Designing a nanobody against a Streptomyces RelE family toxin

The target is a RelE family toxin from a type II toxin-antitoxin system of Streptomyces. The site spans its N-terminal strand, two helices and a strand later in the chain, mixing nonpolar surfaces with charged side chains.

Target sequence: MPLVLSRAAARALQRLERSDAREHARIREHLAEIEADPTGRHSTALVHLRGRRSRCGAWRLMYDLGDPIRVRTISHRRNAYAQKG

Starting nanobody: EVQLVESGGGLVQAGGFLRLSCELRGSSVDIYGVAWFRQAPGKEREFVAGMLISAYYAEFVKGRFTISRDNAKSTVYLQMSSLKPEDTAIYFCARGRDYDYPYRDGAPGYWGRGTQVTVSS

This is the structural model for those sequences.
């Protein structure tokens, strides 16, 4: 089941690629894990119907189940309170 | 402005090989889904292969084609092998919009003009 990125998630991934190539690679590998097993142990259900949250190190990935799987945000835990989009 | 430019098509004998290229100008290739479609004369455009995180292939491709990308060149490739006359078509690349990627018929996106592939028997 393919995975797509929101504009916000895509921008976060672009910035990470430029600033920290190793962490960028880890996040892309984790996106592949979400794509392969979107409700696995890495994933926590949110209150909202199809909302899921997954963590990769200090990064939080928010996504919605569906066809395709839609990644809403990719954010650093320190910045989670300030970023809602 | 986003522009997609396909190249690498041509005439090849059955059983042969081709590598198609799709250069994305004004866009990255690793953040948005990119897909290959084809259209034979008198037929509707059909999905061939696509990728964003993982590669996806139409059932008829099974093992014969490989999609890949080169982020530094903003280019997506379709490596075609074991070509058959029924693979004769114009091949188009397409990029998804912010929340979608063109892996289904009729999905909106950005399209190239296409490159002709002709497979002779």
């Amino acid at each position: 089941m393919p995975l797509v990125l929101s504009r916000a998630a895509a921008r976060a991934l672009q910035r990470l690629e430029r600033s920290d190539a190793r962490e960028h690679a880890r996040i892309r590998e984790h996106l592949a894990e979400i794509e392969a097993d979107p409700t696995g142990r890495h994933s926590t259900a949110l209150v909202h119907l199809r909302g899921r949250r997954s963590r990769c190190g200090a990064w939080r990935l928010m996504y919605d189940l569906g066809d395709p799987i839609r990644v809403r945000t990719i954010s650093h835990r320190r910045n989670a309170y300030a970023q809602k989009g | 402005e986003v522009q997609l430019v396909e190249s690498g098509g041509g005439l090849v004998q059955a059983g042969g090989f081709l590598r198609l290229s799709c250069e994305l100008r004004g866009s990255s290739v690793d953040i948005y889904g990119v897909a290959w479609f084809r259209q034979a004369p008198g037929k509707e455009r059909e999905f061939v292969a696509g990728m964003l995180i993982s590669a996806y292939y139409a059932e008829f491709v099974k093992g014969r084609f490989t999609i890949s990308r080169d982020n530094a060149k903003s280019t997506v490739y379709l490596q075609m092998s074991s070509l058959k006359p029924e693979d004769t078509a114009i091949y188009f690349c397409a990029r998804g919009r912010d929340y979608d990627y063109p892996y289904r018929d009729g999905a909106p996106g950005y399209w190239g003009r296409g490159t002709q592939v002709t497979v002779s028997s």

Every structure and every change in binding described here comes from computer prediction, not experiment. Residues are numbered sequentially along each chain, without an antibody numbering scheme. Each trial mutates the baseline, the best design so far. Mutated residues belong to the binder, and the partners they touch belong to the target.

1. What follows from I53→Q, Y56→F, Y103→E and R104→Y? In CDR2, I53 rests against target L3, L31, A32 and E35, while Y56 hydrogen-bonds to E35 and the M1 backbone. In CDR3, Y103 hydrogen-bonds to target D67, and R104 forms a salt bridge with it. Prediction: Computed binding goes down sharply, with no reliable pose. Lost polar bonds and an acid near D67 are plausible causes.

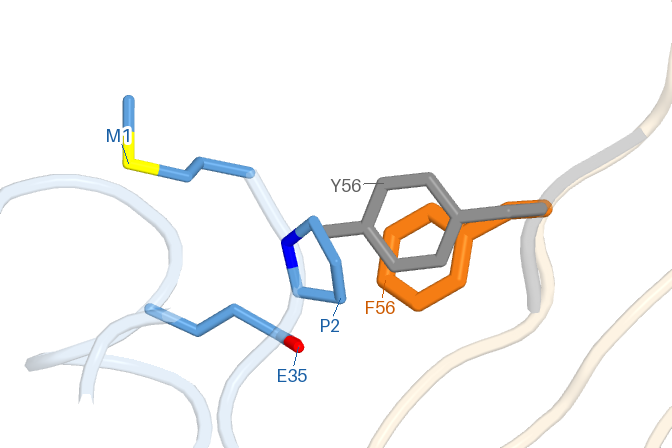
Y56→F overlaid on the earlier pose near target M1, P2 and E35, with the old side chain gray, the new one orange and target residues blue. Each close-up shows one of several predicted models, with close polar atoms joined by dashes; the text follows the consensus of the predictions, so the two can differ.

2. How do I31→M and D100→L fare? I31 in CDR1 leans on target Q14, and D100 in CDR3 grazes V4. Prediction: The pair is disfavored by the calculation, and the binder's placement becomes uncertain. These sparse contacts do not explain the loss.

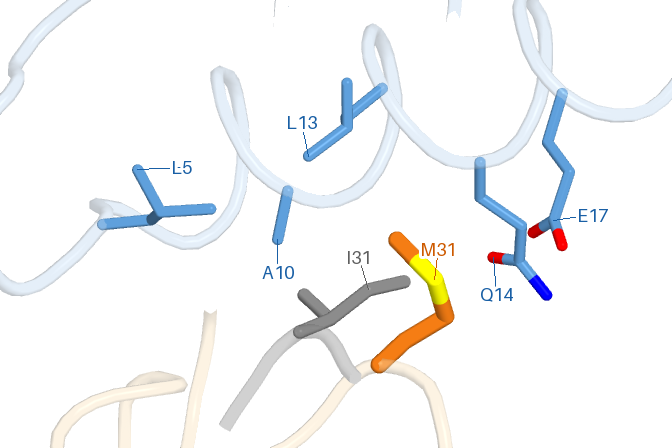
I31→M near target L5, A10, L13, Q14 and E17.

3. What do D30→S, S54→M, Y101→F and Y103→K do? D30 bonds through its backbone to target R28 but lies near the like-charged E17. S54 hydrogen-bonds to E35, Y101 contacts P2 and V4, and Y103 meets P2, P68 and D67. Prediction: Computed binding goes up, and this becomes the baseline. S30 hydrogen-bonds to E17, while M54 keeps the backbone bond to E35 and lies across A32, E35 and A36. F101 retains P2, and K103 only brushes P2 and D67. Reduced repulsion and added helix packing probably help, though no mutation is tested alone.

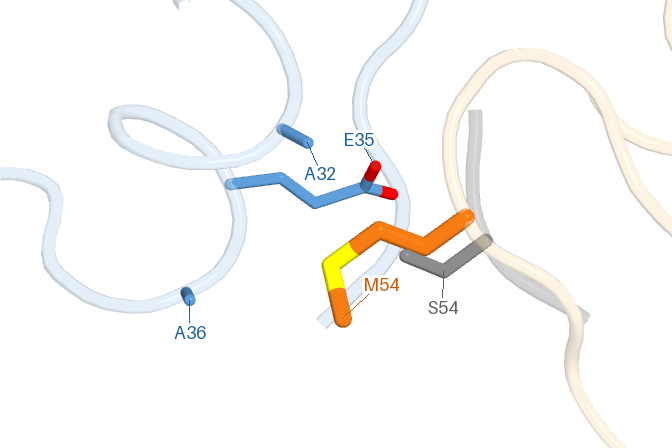
S54→M beside target A32, E35 and A36.

4. What happens with I31→M and M54→K? I31 now contacts A10, L13 and Q14 on one target helix, and M54 covers A32, E35 and A36 on the other. Prediction: The calculation strongly disfavors the pair and finds no dependable pose. Lysine may suit the alanine patch poorly despite the nearby E35, but M31 is also suspect, having appeared in trial 2.

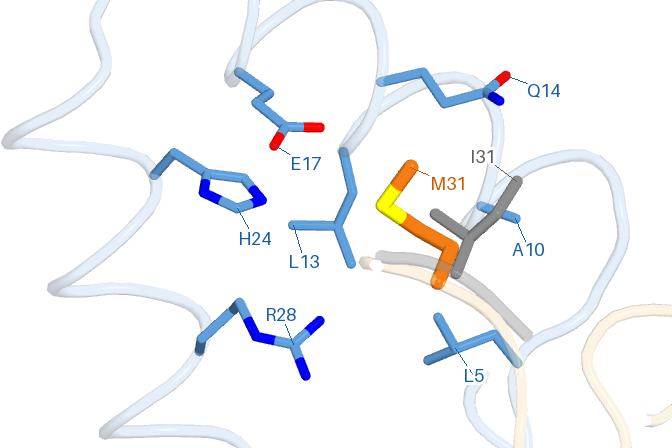
I31→M with target L5, A10, L13, Q14 and R28.

5. How does binding respond to I31→V and F101→Y? I31 sits against target A10, L13 and Q14, and F101 against P2. Prediction: The pair is predicted to be neutral, so the baseline stays. V31 keeps those partners and adds target L5, which binder L52 also contacts, while Y101 only skims V4. Valine, branched and nonpolar like isoleucine, seems to fill the same role.

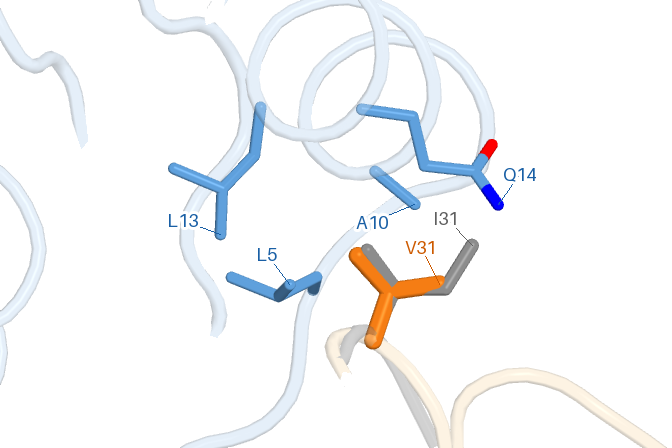
I31→V among target L5, A10, L13 and Q14.

6. What comes of S28→L, M54→G, Y56→E and Y99→F? S28 grazes target Q14, M54 covers the alanine patch, Y56 bonds to M1 and E35, and Y99 in CDR3 contacts L5, R7 and A10. Prediction: Computed binding falls steeply, leaving no trustworthy pose. Glycine removes a packing side chain and E56 brings an acid toward target E35, either of which could mask the other mutations' effects.

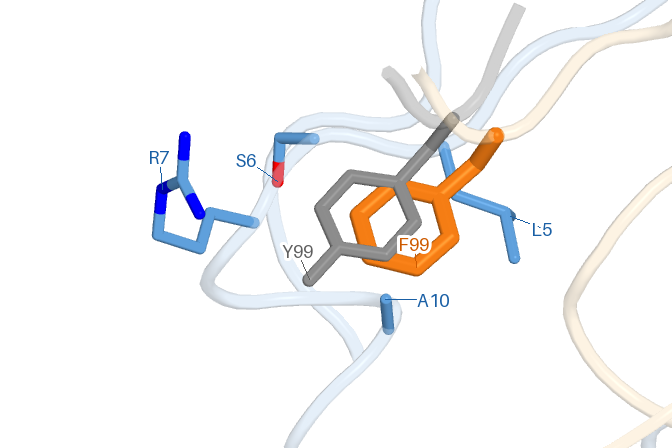
Y99→F near target L5, S6, R7 and A10.

7. What is the effect of L52→Y, I53→V, D100→N and F101→A? The L52 backbone bonds to target R28, I53 contacts L31 and A32, D100 brushes V4 and R70, and F101 meets P2. Prediction: The set is predicted to be strongly deleterious, and its pose is unresolved. Enlarging one CDR2 side chain while shrinking its neighbor may spoil the fit against the helix.

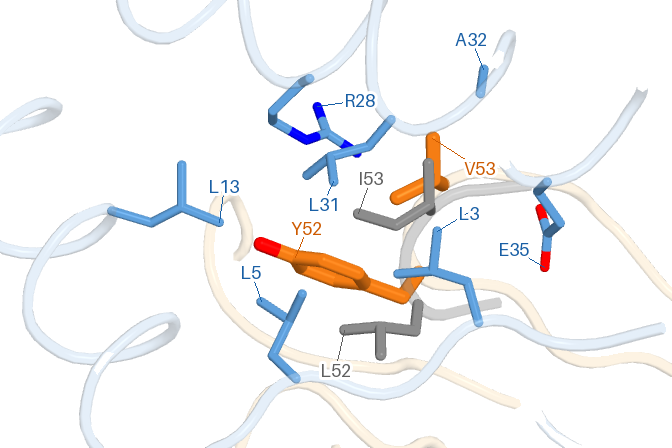
I53→V and L52→Y near target L3, L5, R28, L31 and A32.

8. Where do S28→G, M54→D, F101→P and K103→Q lead? M54 lies on target A32, E35 and A36, and F101 on P2. S28 lightly touches Q14, as K103 does P2 and D67. Prediction: They are heavily disfavored, with no clear modelled pose. Aspartate could repel E35, and proline could distort CDR3.

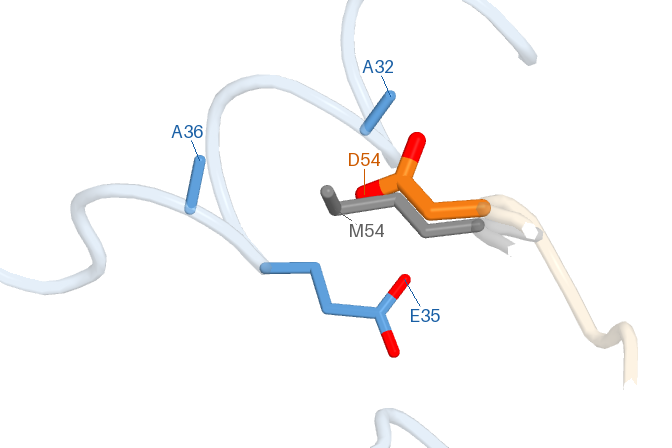
M54→D overlaid on the earlier pose beside target A32, E35 and A36.

9. What about S30→D with D100→M? S30 hydrogen-bonds to target E17 and R28, while D100 skims V4 and R70. Prediction: Computed binding goes down greatly, and the binder cannot be placed reliably. Returning an acid to the vicinity of E17 may contribute, although the share due to M100 is unknown.

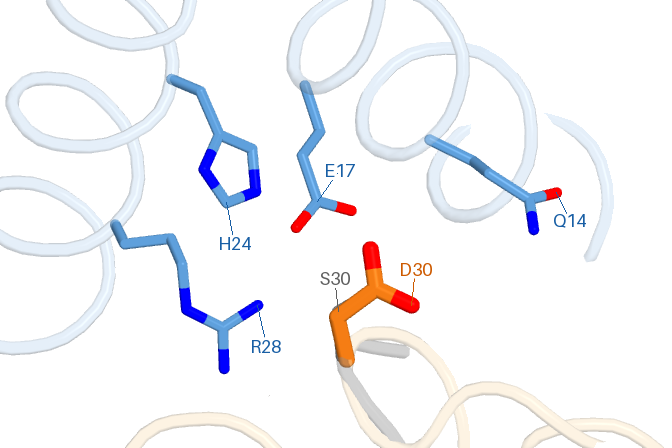
S30→D near target Q14, E17, H24 and R28.

10. How do I31→K and M54→R compare with the baseline? I31 contacts target A10, L13 and Q14, and M54 contacts A32, E35 and A36. Prediction: The calculation strongly disfavors them and settles on no convincing pose. Both patches are largely nonpolar and probably compensate poorly for stripping water from a charge.

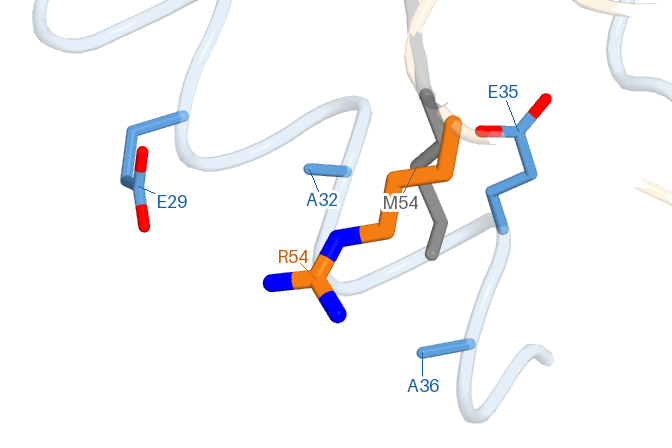
M54→R beside target E29, A32, E35 and A36.

11. What results from S30→K and L52→Y? Both existing residues bond through their backbones to target R28, and S30 also bonds to E17. Prediction: Computed binding drops sharply, with the pose uncertain. Lysine could pair with E17 but would also approach the positive R28, and tyrosine may be too bulky at position 52.

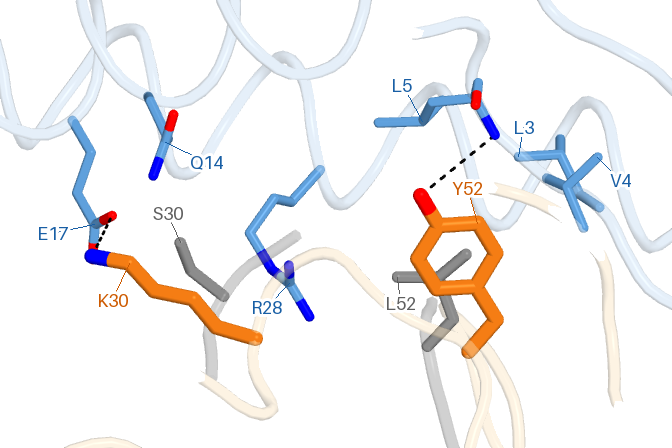
L52→Y and S30→K near target L3, V4, L5, E17 and R28.

12. How do S28→L, S30→T, L52→S and Y56→A perform? S28 grazes target Q14, S30 bonds to E17 and R28, L52 to R28, and Y56 to M1 and E35. Prediction: A large deleterious effect is predicted, without a reliable pose. Alanine lacks both the ring and the hydroxyl of Y56, a likely part of the loss.

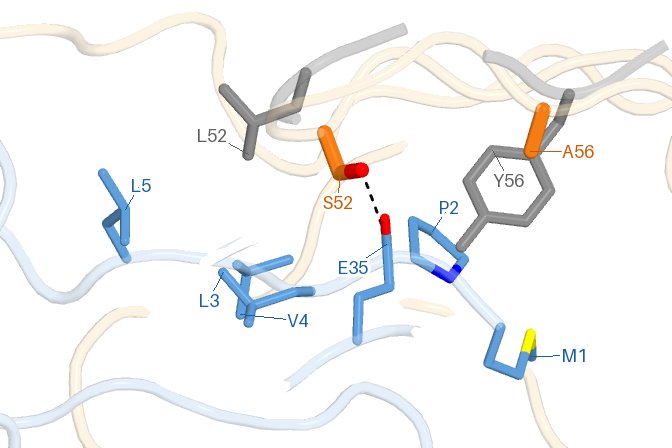
L52→S and Y56→A with target M1 through L5 and E35.

13. What do S30→Y, I31→R, I53→L and Y56→I bring? S30 bonds to target E17 and R28, I31 contacts A10, L13 and Q14, I53 meets L31 and A32, and Y56 bonds to M1 and E35. Prediction: Computed binding goes far down, and no credible pose emerges. Crowding in CDR1 and loss of the Y56 hydrogen bonds are both possible reasons.

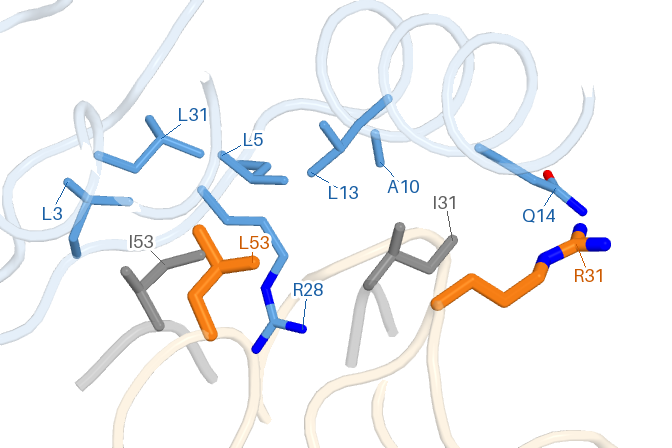
I53→L and I31→R near target L3, A10, L13, Q14 and L31.

14. What happens after L52→A, Y56→S, Y99→V and D100→E? L52 bonds to target R28, Y56 engages M1, P2 and E35, Y99 rests on L5, R7 and A10, and D100 brushes V4 and R70. Prediction: The set is strongly disfavored by the calculation, which leaves the pose unsettled. Shrinking three large side chains probably removes too much packing surface.

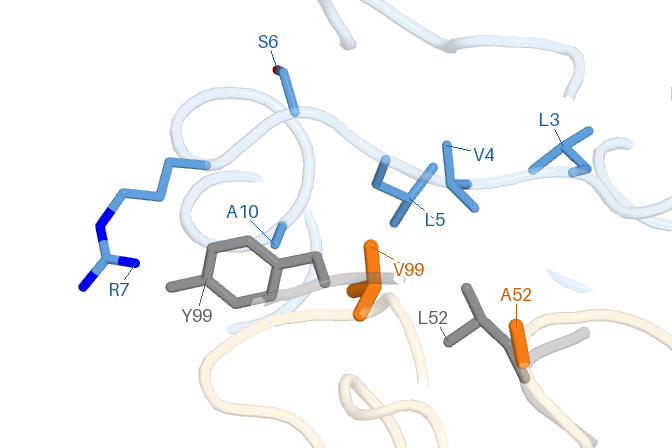
Y99→V and L52→A along target L3 through R7 and A10.

15. How does the design take S30→Y and I31→L? S30 bonds to target E17 and R28, and I31 lies against A10, L13 and Q14. Prediction: The pair is predicted to be highly deleterious, with no dependable placement. Tyrosine may not fit where serine does, and leucine's different branching may also matter.

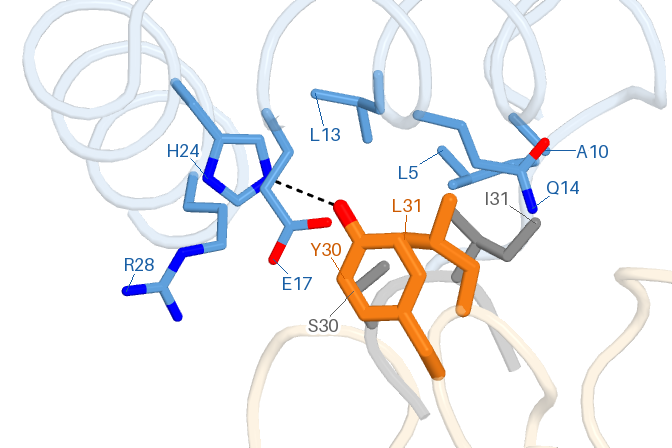
I31→L and S30→Y near target A10, L13, Q14, E17 and R28.

16. What follows from Y99→F and D105→G? Y99 contacts target L5, R7 and A10, while D105 in CDR3 has no lasting partner. Prediction: Computed binding goes up sharply, making this the baseline. F99 lies against V4, L5, S6, R70 and V71 and forms a backbone-to-backbone hydrogen bond with L5. Binder K103 gains a salt bridge to target D67. Losing the hydroxyl may let the ring settle against the strands, and glycine may help the loop adjust, but the two effects cannot be separated.

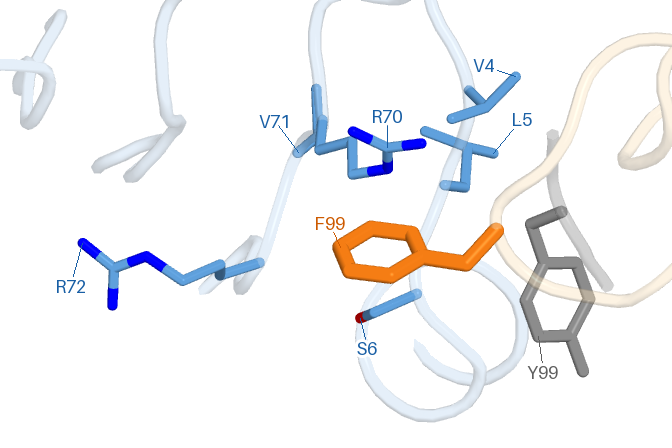
Y99→F near target V4, L5, S6, R70 and V71, with the old binder overlaid on the new pose.

17. What is the effect of S28→D, I31→Y, L52→F and Y56→M? S28 grazes target Q14, I31 contacts L5, A10 and Q14, L52 meets V4, L5 and R28, and Y56 engages M1, P2 and E35. Prediction: The calculation strongly disfavors the set. Y31 gains hydrogen bonds to E17 and H24, but D28 sits near the like-charged E17, F52 loses the R28 bond, and M56 keeps only P2. The repulsion and CDR2 losses apparently outweigh the new bonds.

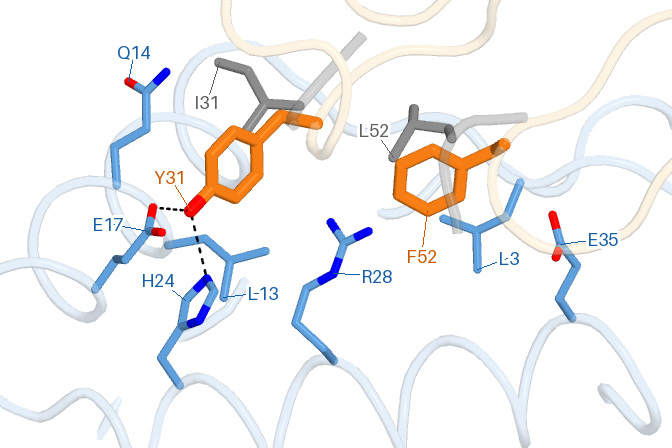
I31→Y and L52→F with target L3, L13, Q14, E17, H24 and R28.

18. How do Y56→V and F99→E fare? Y56 bonds to target M1 and E35, and F99 spans both strands, bonding to the L5 backbone. Prediction: Computed binding goes down. E99 touches S6, bonds to the R7 backbone and forms a salt bridge with R70, while V56 has no steady partner. Binder F101 loses target V4, and K103 loses P2. The new polar contacts seem insufficient to replace those of the two aromatic residues.

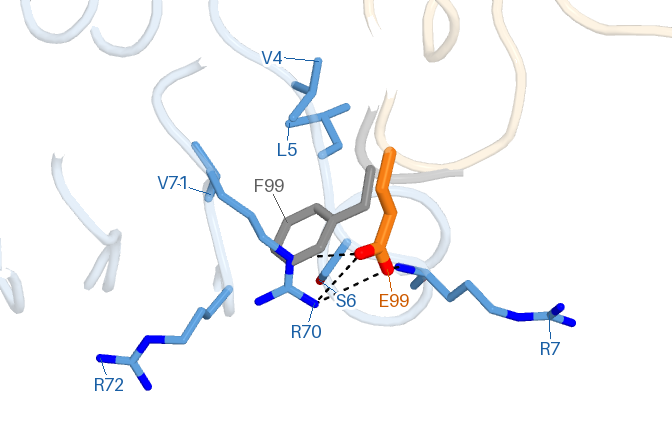
F99→E near target V4, L5, S6, R7 and R70.

19. What comes of S30→D, M54→S, F99→Y and F101→V? S30 bonds to target R28, M54 covers the alanine patch, F99 spans the strands, and F101 contacts P2 and V4. Prediction: The combination is predicted to be deleterious. D30 gains a salt bridge with R28 and a bond to H24 but lies near E17. S54 bonds to E35 without covering the alanines, Y99 keeps the L5 backbone bond but shifts toward R7 and A10, and V101 has no stable contact. Lost nonpolar packing is a likely cause.

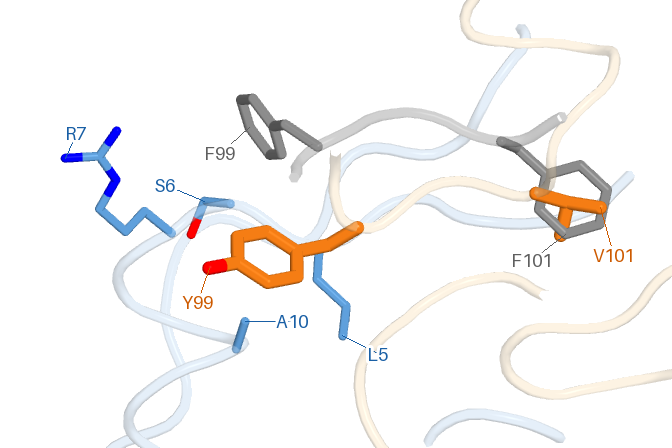
F99→Y and F101→V near target L5, S6, R7 and A10, with the old binder overlaid on the new pose.

The best design is that of trial 16, carrying D30→S, S54→M, Y99→F, Y101→F, Y103→K and D105→G. Its computed binding is far better than the starting design's, and its interface is predicted with moderate confidence.

Final sequence: EVQLVESGGGLVQAGGFLRLSCELRGSSVSIYGVAWFRQAPGKEREFVAGMLIMAYYAEFVKGRFTISRDNAKSTVYLQMSSLKPEDTAIYFCARGRDFDFPKRGGAPGYWGRGTQVTVSS

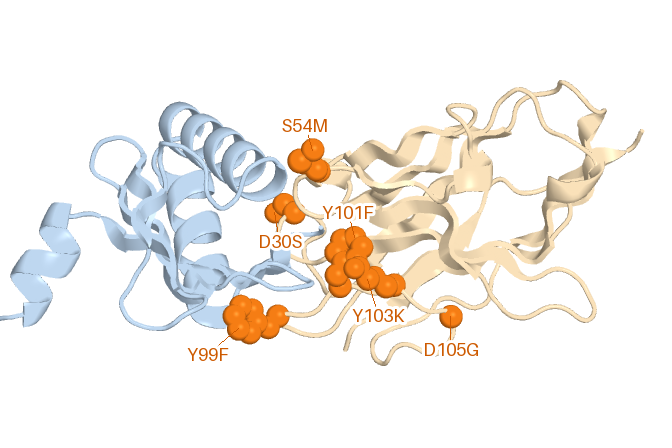
The final complex, with the target pale blue, the binder pale orange and side chains that differ from the start as orange spheres.

For this target, the predictions favor nonpolar packing bordered by polar bonds, though each preference is inferred from combined mutations. In CDR1, they favor a small serine at 30 and isoleucine or valine at 31. In CDR2, they favor L52 against the target's first strand, I53 and M54 against the helix around A32, and Y56, whose hydroxyl can bond to M1 and E35. In CDR3, they favor F99 across the strands together with G105, an aromatic residue at 101, and salt bridges from binder D98 and K103 to target R7 and D67. They argue against charges at 31 or 54, bulky residues at 30, rings or very small residues at 52, and replacing Y56.